This site asks a binder to cover a patch of nonpolar side chains while accommodating the lysines, arginines and acidic residues around it. Burying hydrocarbon is generally favorable, but stripping water from a charge is costly unless that charge finds a partner. The target is a four helix bundle protein from Candidatus Firestonebacteria bacterium RIFOXYC2_FULL_39_67, and the binder is a helical minibinder of 63 residues.

Target: MKKKSNEVNEEPAKYFDLEDRTLKYAKDTLGFLKKVNRGIENQEFIKQLARSSSSVGANYIEANNYLSKKDFALRIGICKKEAKESGYWLKLIDIDNKNEVVVKMHQSLLKETNELVLIFAAILRKVKQ

Starting binder: MKTEEEELKEALAIFMEAAAEASDDDDDDDDSEELKEIFKRMAAEAGEGSIQGFIRLARILKQ

The predicted pose of the binder on its target:
């Protein structure tokens, strides 16, 4: 039996850092992708968004293991790039505008994507000083 | 002998400086003000949980 239901959450909604935030972003994106139309035109956008959105957090984890400030800046630059790319795929992906759940998920992801881009851009500018 | 509250305030100040720098190069301040609100929310959420991730990032930025 799996132990998924006995995790003791000491306040995951109140504990926040960018590792947790980018992990949640990736999970929310994958949940959204499970609900979108899988027609031929969307299949490529789905694959691209799944890759780019999960890469944001993966690269932030690598940034936190930096060997130098230059190494950190490189990884943050990749986080920013992957977040910007994710926004692009989100704008291209076709959704059922009559499905309110999917529409709200899409809007929430676009907003979070924009916030992540702004956050990483600011971090990158500050680190390069 | 800094309290967690003092460390959080110092870390937020570093992020707020970064947000202000976003507005230096343009005729549109929306990104800077949005970024300030984003960082205030991040600091508030850190203060309600563990501040370590937020403080660590601020220290990297200050180096």
């Amino acid at each position: 039996m799996k132990k998924k239901s006995n995790e003791v959450n000491e306040e995951p909604a109140k504990y926040f850092d960018l590792e947790d935030r980018t992990l949640k972003y990736a999970k929310d994106t994958l949940g959204f992708l499970k609900k979108v139309n899988r027609g031929i035109e969307n299949q490529e956008f789905i694959k691209q968004l799944a890759r780019s959105s999960s890469s944001v957090g993966a690269n932030y984890i690598e940034a936190n293991n930096y060997l130098s400030k230059k190494d950190f800046a490189l990884r943050i630059g990749i986080c920013k790039k992957e977040a910007k790319e994710s926004g692009y795929w989100l704008k291209l992906i076709d959704i059922d505008n009559k499905n309110e759940v999917v529409v709200k998920m899409h809007q929430s992801l676009l907003k979070e994507t924009n916030e992540l881009v702004l956050i990483f851009a600011a971090i990158l500018r500050k680190v390069k000083q | 002998m800094k309290t967690e509250e003092e460390e959080l305030k110092e870390a937020l100040a570093i992020f707020m400086e970064a947000a202000a720098e976003a507005s230096d190069d343009d005729d549109d301040d929306d990104d800077s003000e949005e970024l300030k609100e984003i960082f205030k929310r991040m600091a508030a959420e850190a203060g309600e949980g563990s501040i370590q991730g937020f403080i660590r990032l601020a220290r990297i930025l200050k180096q």

All structures and changes in binding here are computed predictions, not measurements. Each trial makes replacements in the reference, the best design so far, and is compared with it. Residues belong to the binder unless marked as the target's.

## Trial 1

Is the variant with E17D and E48F a stronger binder?

Prediction: No, it is far weaker. E17 forms a salt bridge with target K126, which the shorter aspartate hardly reaches. Position 48 has no lasting target contact before or after. The lost bridge may matter, but so may a cost of E48F that the contacts do not reveal. The starting design remains the reference.

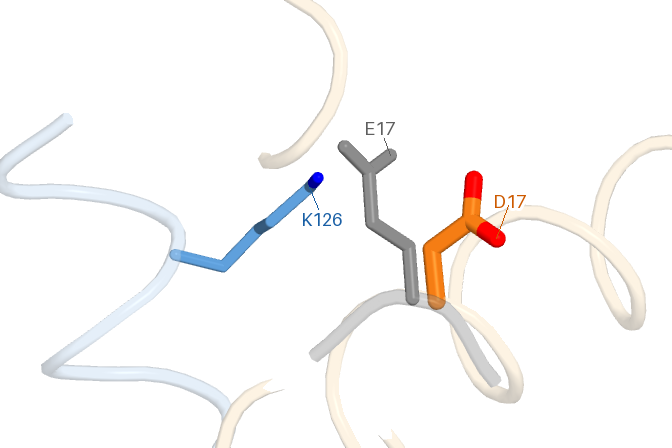
E17D beside target K126, with the old side chain gray, the new one orange and the target's residues blue. These views use one predicted model apiece and draw its polar contacts as dashes; the text follows the consensus of the predictions, so the two can differ.

## Trial 2

Should the variant with A18Y and F39L bind worse than the reference?

Prediction: Yes, far worse. In the reference, A18 rests against target K126, and F39 covers target I119 and A122. The variant cannot be placed reliably on the target, so its contacts are unknown. Tyrosine may crowd the first site, or leucine may underfill the second. Neither is kept.

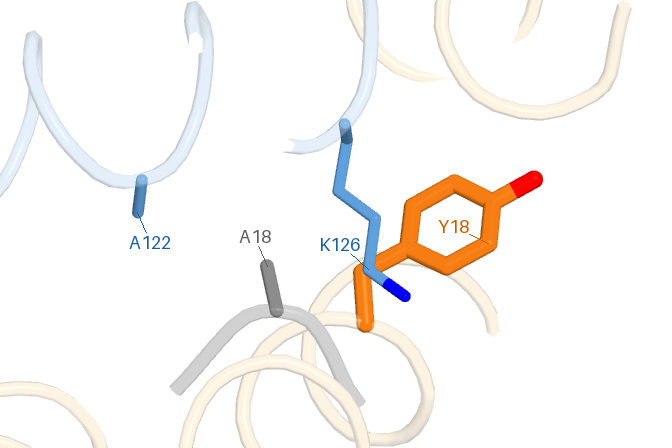
A18Y near target A122 and K126.

## Trial 3

How do G49K and L61M rate as modifications to binding?

Prediction: Beneficial, most likely. In helix 3, G49 has no stable contact, whereas lysine reaches target F16. M61 retains leucine's contacts with target I123 and K126. The added packing may explain the gain, although flexible methionine could also fit better. Both replacements enter the reference.

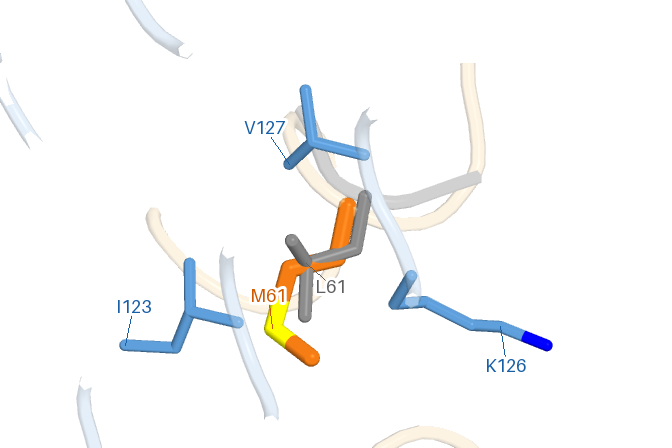
L61M with target I123, K126 and V127.

## Trial 4

Do A22L, D24K, D27Y and S50G strengthen binding?

Prediction: Yes, they strengthen it. A22 only grazes target R125, while L22 packs against target A121. Two previously unengaged positions join in: loop residue Y27 covers target L118 and A121, and K24 lies against target R125 despite their like charges. Position 50 stays marginal.

The binder shifts, losing the salt bridge from E21 to target K126. Broader nonpolar coverage plausibly outweighs this loss, though no single replacement can be credited. All four carry forward.

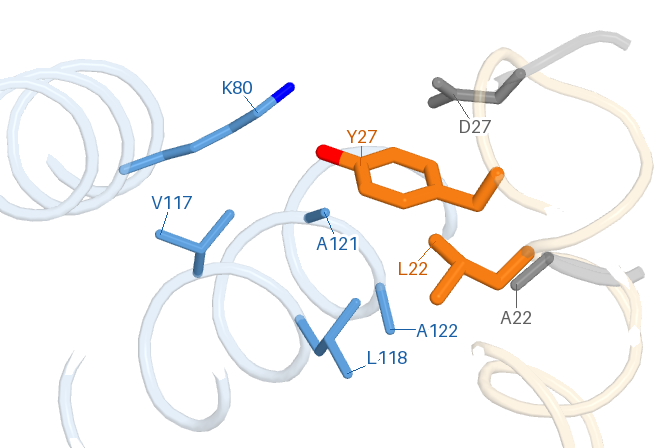
D27Y and A22L near target L118, A121 and A122, with the old binder laid onto the new pose.

## Trial 5

Do L8F and L57I weaken or strengthen the binder's grip?

Prediction: They strengthen it. Position 8 stays off the interface, and I57 meets target F72 and I123 as leucine does. Elsewhere, F15 gains contact with target I123, E45 meets target F16, and E21 regains its bridge to target K126. This suggests that the binder's helices settle differently. The pair joins the reference.

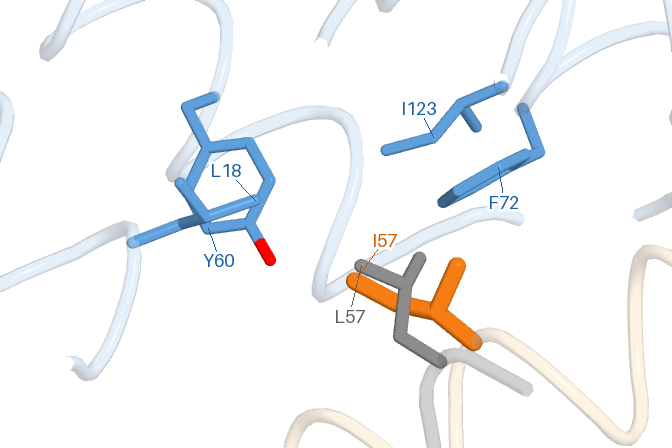
L57I among target L18, Y60, F72 and I123.

## Trial 6

Are E21P, K24T, Y27H and G50E bad news for binding?

Prediction: Yes, very bad news. P21 forfeits salt bridges to target R125 and K126 and a hydrogen bond to target Q129, and proline may also distort helix 1. T24 leaves target R125, while H27 uncovers target L118 and A121. E50 gains packing against target F16, apparently too little to compensate. The reference stands.

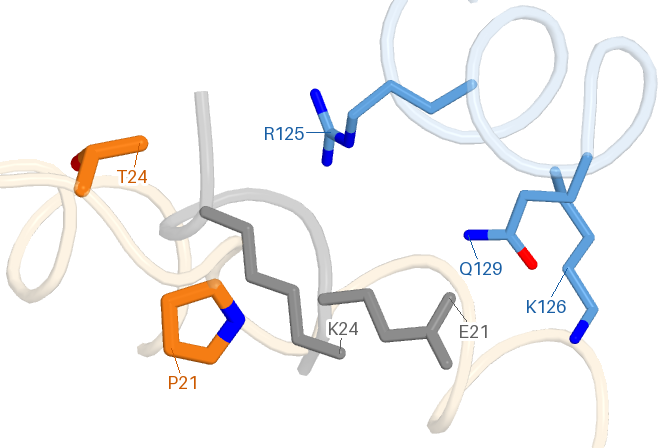
E21P and K24T with target R125, K126 and Q129.

## Trial 7

Is the variant with K24D and K49G a stronger binder?

Prediction: No, it is weaker. D24 turns a like-charge encounter with target R125 into a salt bridge, but neighboring D25 loses its own bridge to that arginine. G49 gives up lysine's packing against target D17. The variant seems to trade one ion pair for another while shedding packing, and it is dropped.

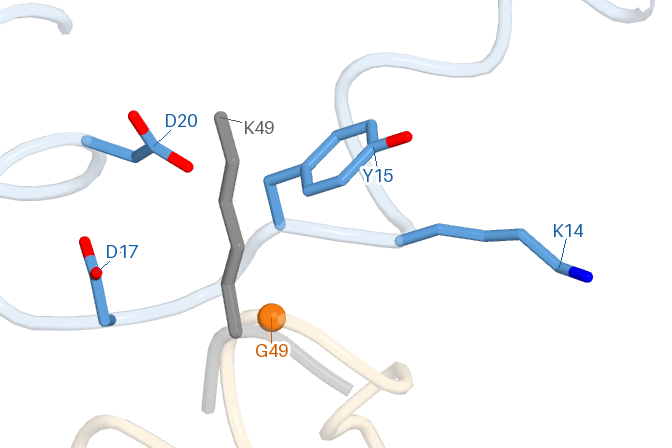
K49G near target Y15, D17 and D20.

## Trial 8

Should the variant with E21Y and F39I bind worse than the reference?

Prediction: Yes, much worse. Y21 keeps packing and a backbone hydrogen bond with target R125, but cannot make glutamate's salt bridges. I39 loses phenylalanine's contact with target I119. Lost charge pairing, lost nonpolar reach or both could be responsible. Neither replacement is kept.

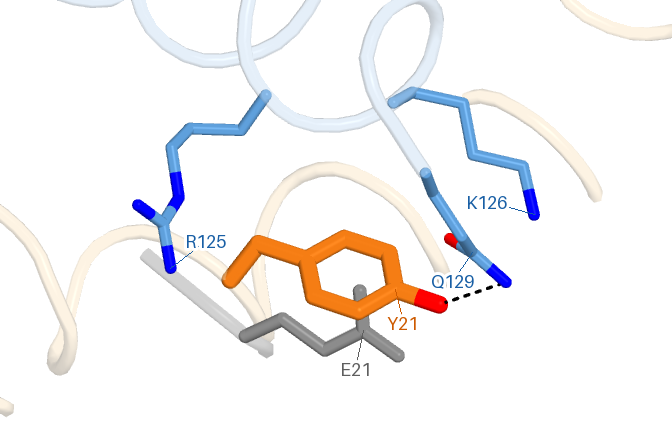
E21Y facing target R125, K126 and Q129.

## Trial 9

How do L22Y and K24Q rate as modifications to binding?

Prediction: Harmful, most likely. L22 contacts target A121 and A122. Y22 instead covers target L118 and A121, the very residues that Y27 now releases, so the two rings may compete for one surface. Q24 also loses lysine's contact with target R125. The reference is unchanged.

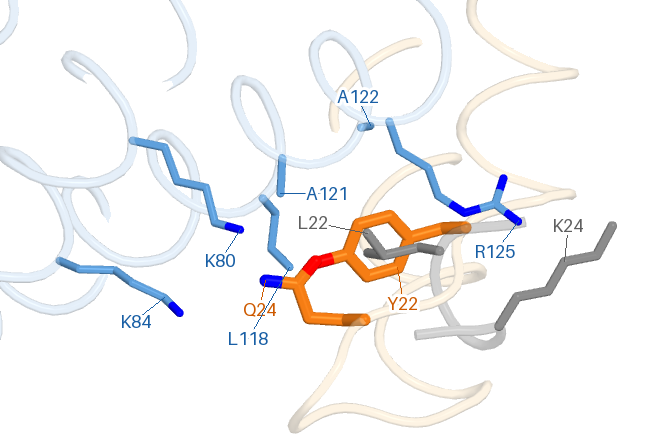
L22Y and K24Q near target L118, A121, A122 and R125.

## Trial 10

Do D25E and M42V strengthen binding?

Prediction: No, binding gets weaker. E25 preserves the salt bridge to target R125. In helix 2, M42 spans target F16, L18 and I119, whereas V42 meets target Y15 and F16. Valine's shorter reach is a plausible cause, though it is not tested alone. Both are discarded.

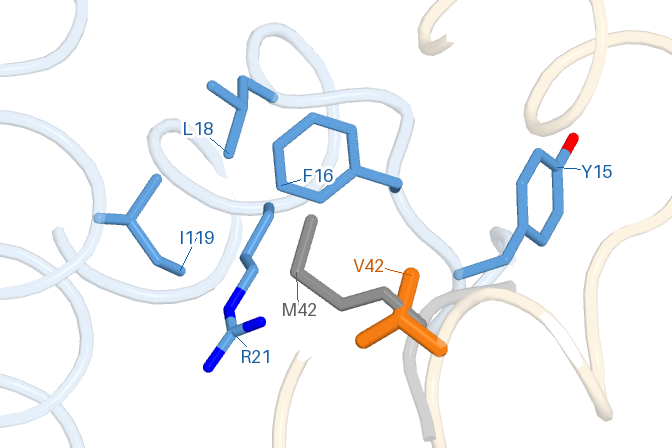
M42V with target Y15, F16, L18 and I119.

## Trial 11

Do E34D and F39Y weaken or strengthen the binder's grip?

Prediction: They weaken it greatly. D34 loses glutamate's hydrogen bond to target N114 and most of its contact with target L118. Y39 still packs against target I119 and adds a hydrogen bond to its backbone, which may not repay the cost of burying a hydroxyl. Either replacement could be at fault, and the reference stands.

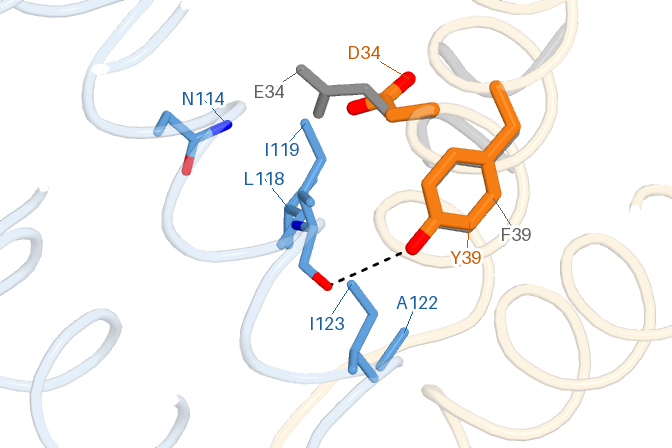
F39Y and E34D near target N114, L118 and I119.

## Trial 12

Are E17D and E45Q bad news for binding?

Prediction: No, neither good nor bad. Here D17 keeps the salt bridge to target K126. Q45 leaves target F16, but F54 gains contact with that ring, perhaps compensating. E17D is thus tolerable in this setting, which suggests that the loss in trial 1 depends on E48F or on the surrounding design. The reference is retained.

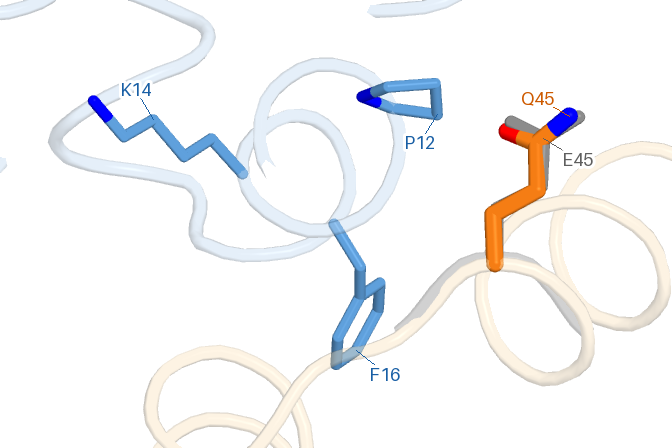
E45Q beside target P12, K14 and F16.

## Trial 13

Is the variant with F15Y, K24N, L35F and R41M a stronger binder?

Prediction: No, it is far weaker. In the reference, F15 meets target I123, K24 meets target R125, L35 covers target L118 and I119, and R41 pairs with target E115. No dependable arrangement emerges for the variant, so crowding and a lost salt bridge are only possible explanations. None of the four is kept.

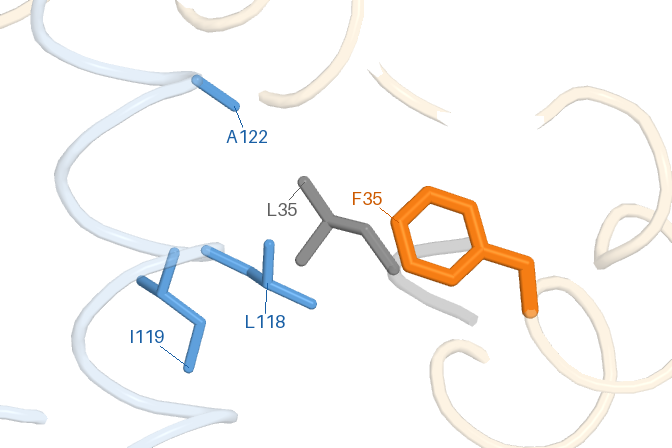
L35F near target L118, I119 and A122, with the variant laid onto the earlier design's pose.

## Trial 14

Should the variant with I14L and I38V bind worse than the reference?

Prediction: No, about the same. L14 rests against target K126, which isoleucine only brushes, and V38 preserves contact with target E115 and I119. K49 gains a salt bridge to target D17 while E21 loses one to target R125, so the changes may cancel. The reference stays.

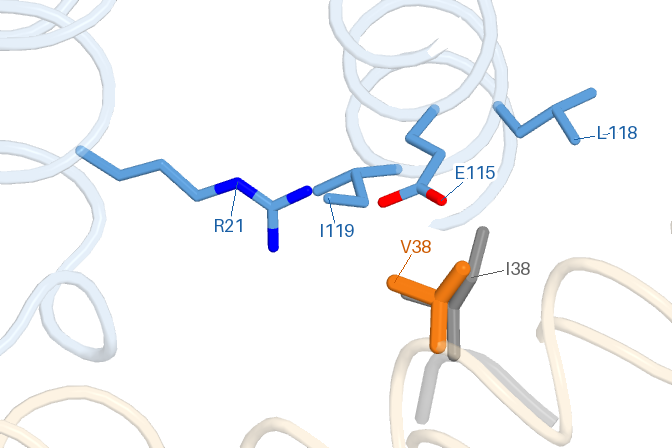
I38V with target R21, E115, L118 and I119.

## Trial 15

How do L22Y and E45I rate as modifications to binding?

Prediction: Very harmful, most likely. Y22 adds target L118 and R125 to leucine's contacts, but A18 leaves target A122 and E21 loses its bridge to target R125. I45 gives up contact with target F16. As in trial 9, tyrosine seems to displace its neighbors, though neither trial isolates it. Both replacements are dropped.

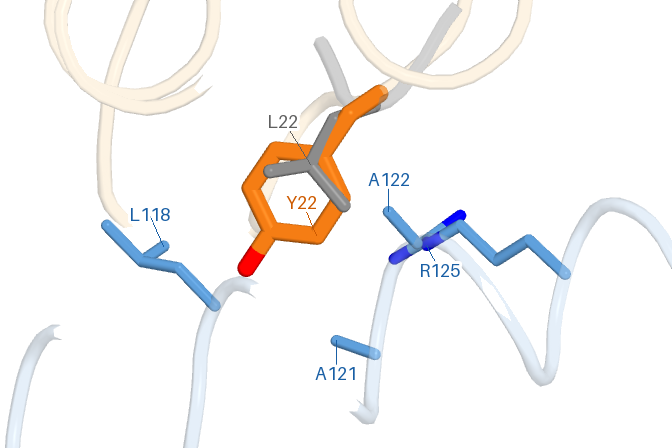
L22Y beside target L118, A121, A122 and R125.

## Trial 16

Do R56L and I57K strengthen binding?

Prediction: No, binding gets much weaker. L56 cannot supply arginine's hydrogen bonds to the side chain and backbone of target N64. K57 abandons target F72 and I123 and hydrogen bonds to target Y60, plausibly because its charge suits that nonpolar patch poorly. The binder shifts, and E21 loses its salt bridges. The reference stands.

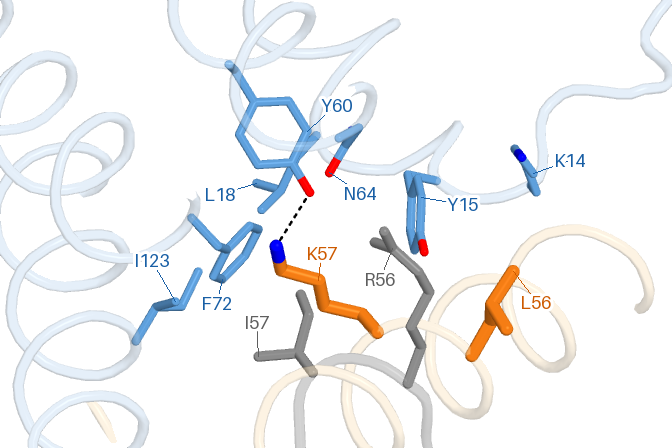
I57K and R56L near target Y60, N64, F72 and I123.

## Trial 17

Do F15L and K49R weaken or strengthen the binder's grip?

Prediction: They weaken it. L15 loses phenylalanine's contact with target I123, while position 49 exchanges packing against target D17 for a salt bridge to target D20. I57 also leaves target F72, and M61 leaves target V127. The new bridge apparently fails to offset the lost packing, and neither replacement is kept.

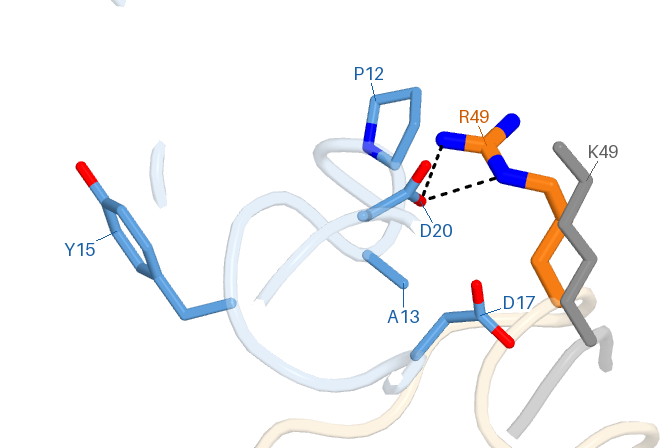
K49R near target Y15, D17 and D20.

## What the target wants

The best design is the reference from trial 5, predicted to bind far better than the start. It carries L8F, A22L, D24K, D27Y, G49K, S50G, L57I and L61M.

Final binder: MKTEEEEFKEALAIFMEAAAELSKDDYDDDDSEELKEIFKRMAAEAGEKGIQGFIRIARIMKQ

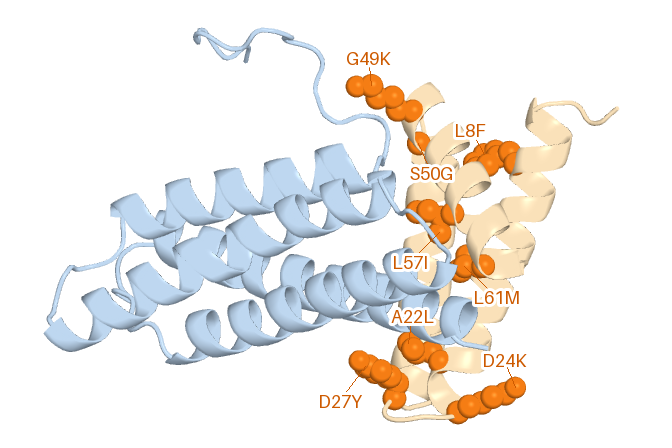
The final complex, with the target pale blue, the binder pale orange and side chains that differ from the start as orange spheres.

Because every trial combines replacements, preferences at single positions are inferences. The predictions favor broad nonpolar coverage: L35, I38, F39 and M42 around target I119, with F15, I57 and M61 around target I123, and L22 and Y27 over target A121. At the rim, they favor side chains long enough to reach polar partners: E21 for target R125 and K126, E34 for target N114, and R56 for target N64. Lysines at 24 and 49 appear to contribute packing.

Modest changes at 14, 17 and 38 can be tolerated. The predictions favor avoiding bulky rings at 18, 22 and 35, smaller side chains at 15 and 42, a charge at 57, and leucine, isoleucine or tyrosine in place of F39. They also favor preserving existing packing over adding a salt bridge or hydrogen bond at its expense.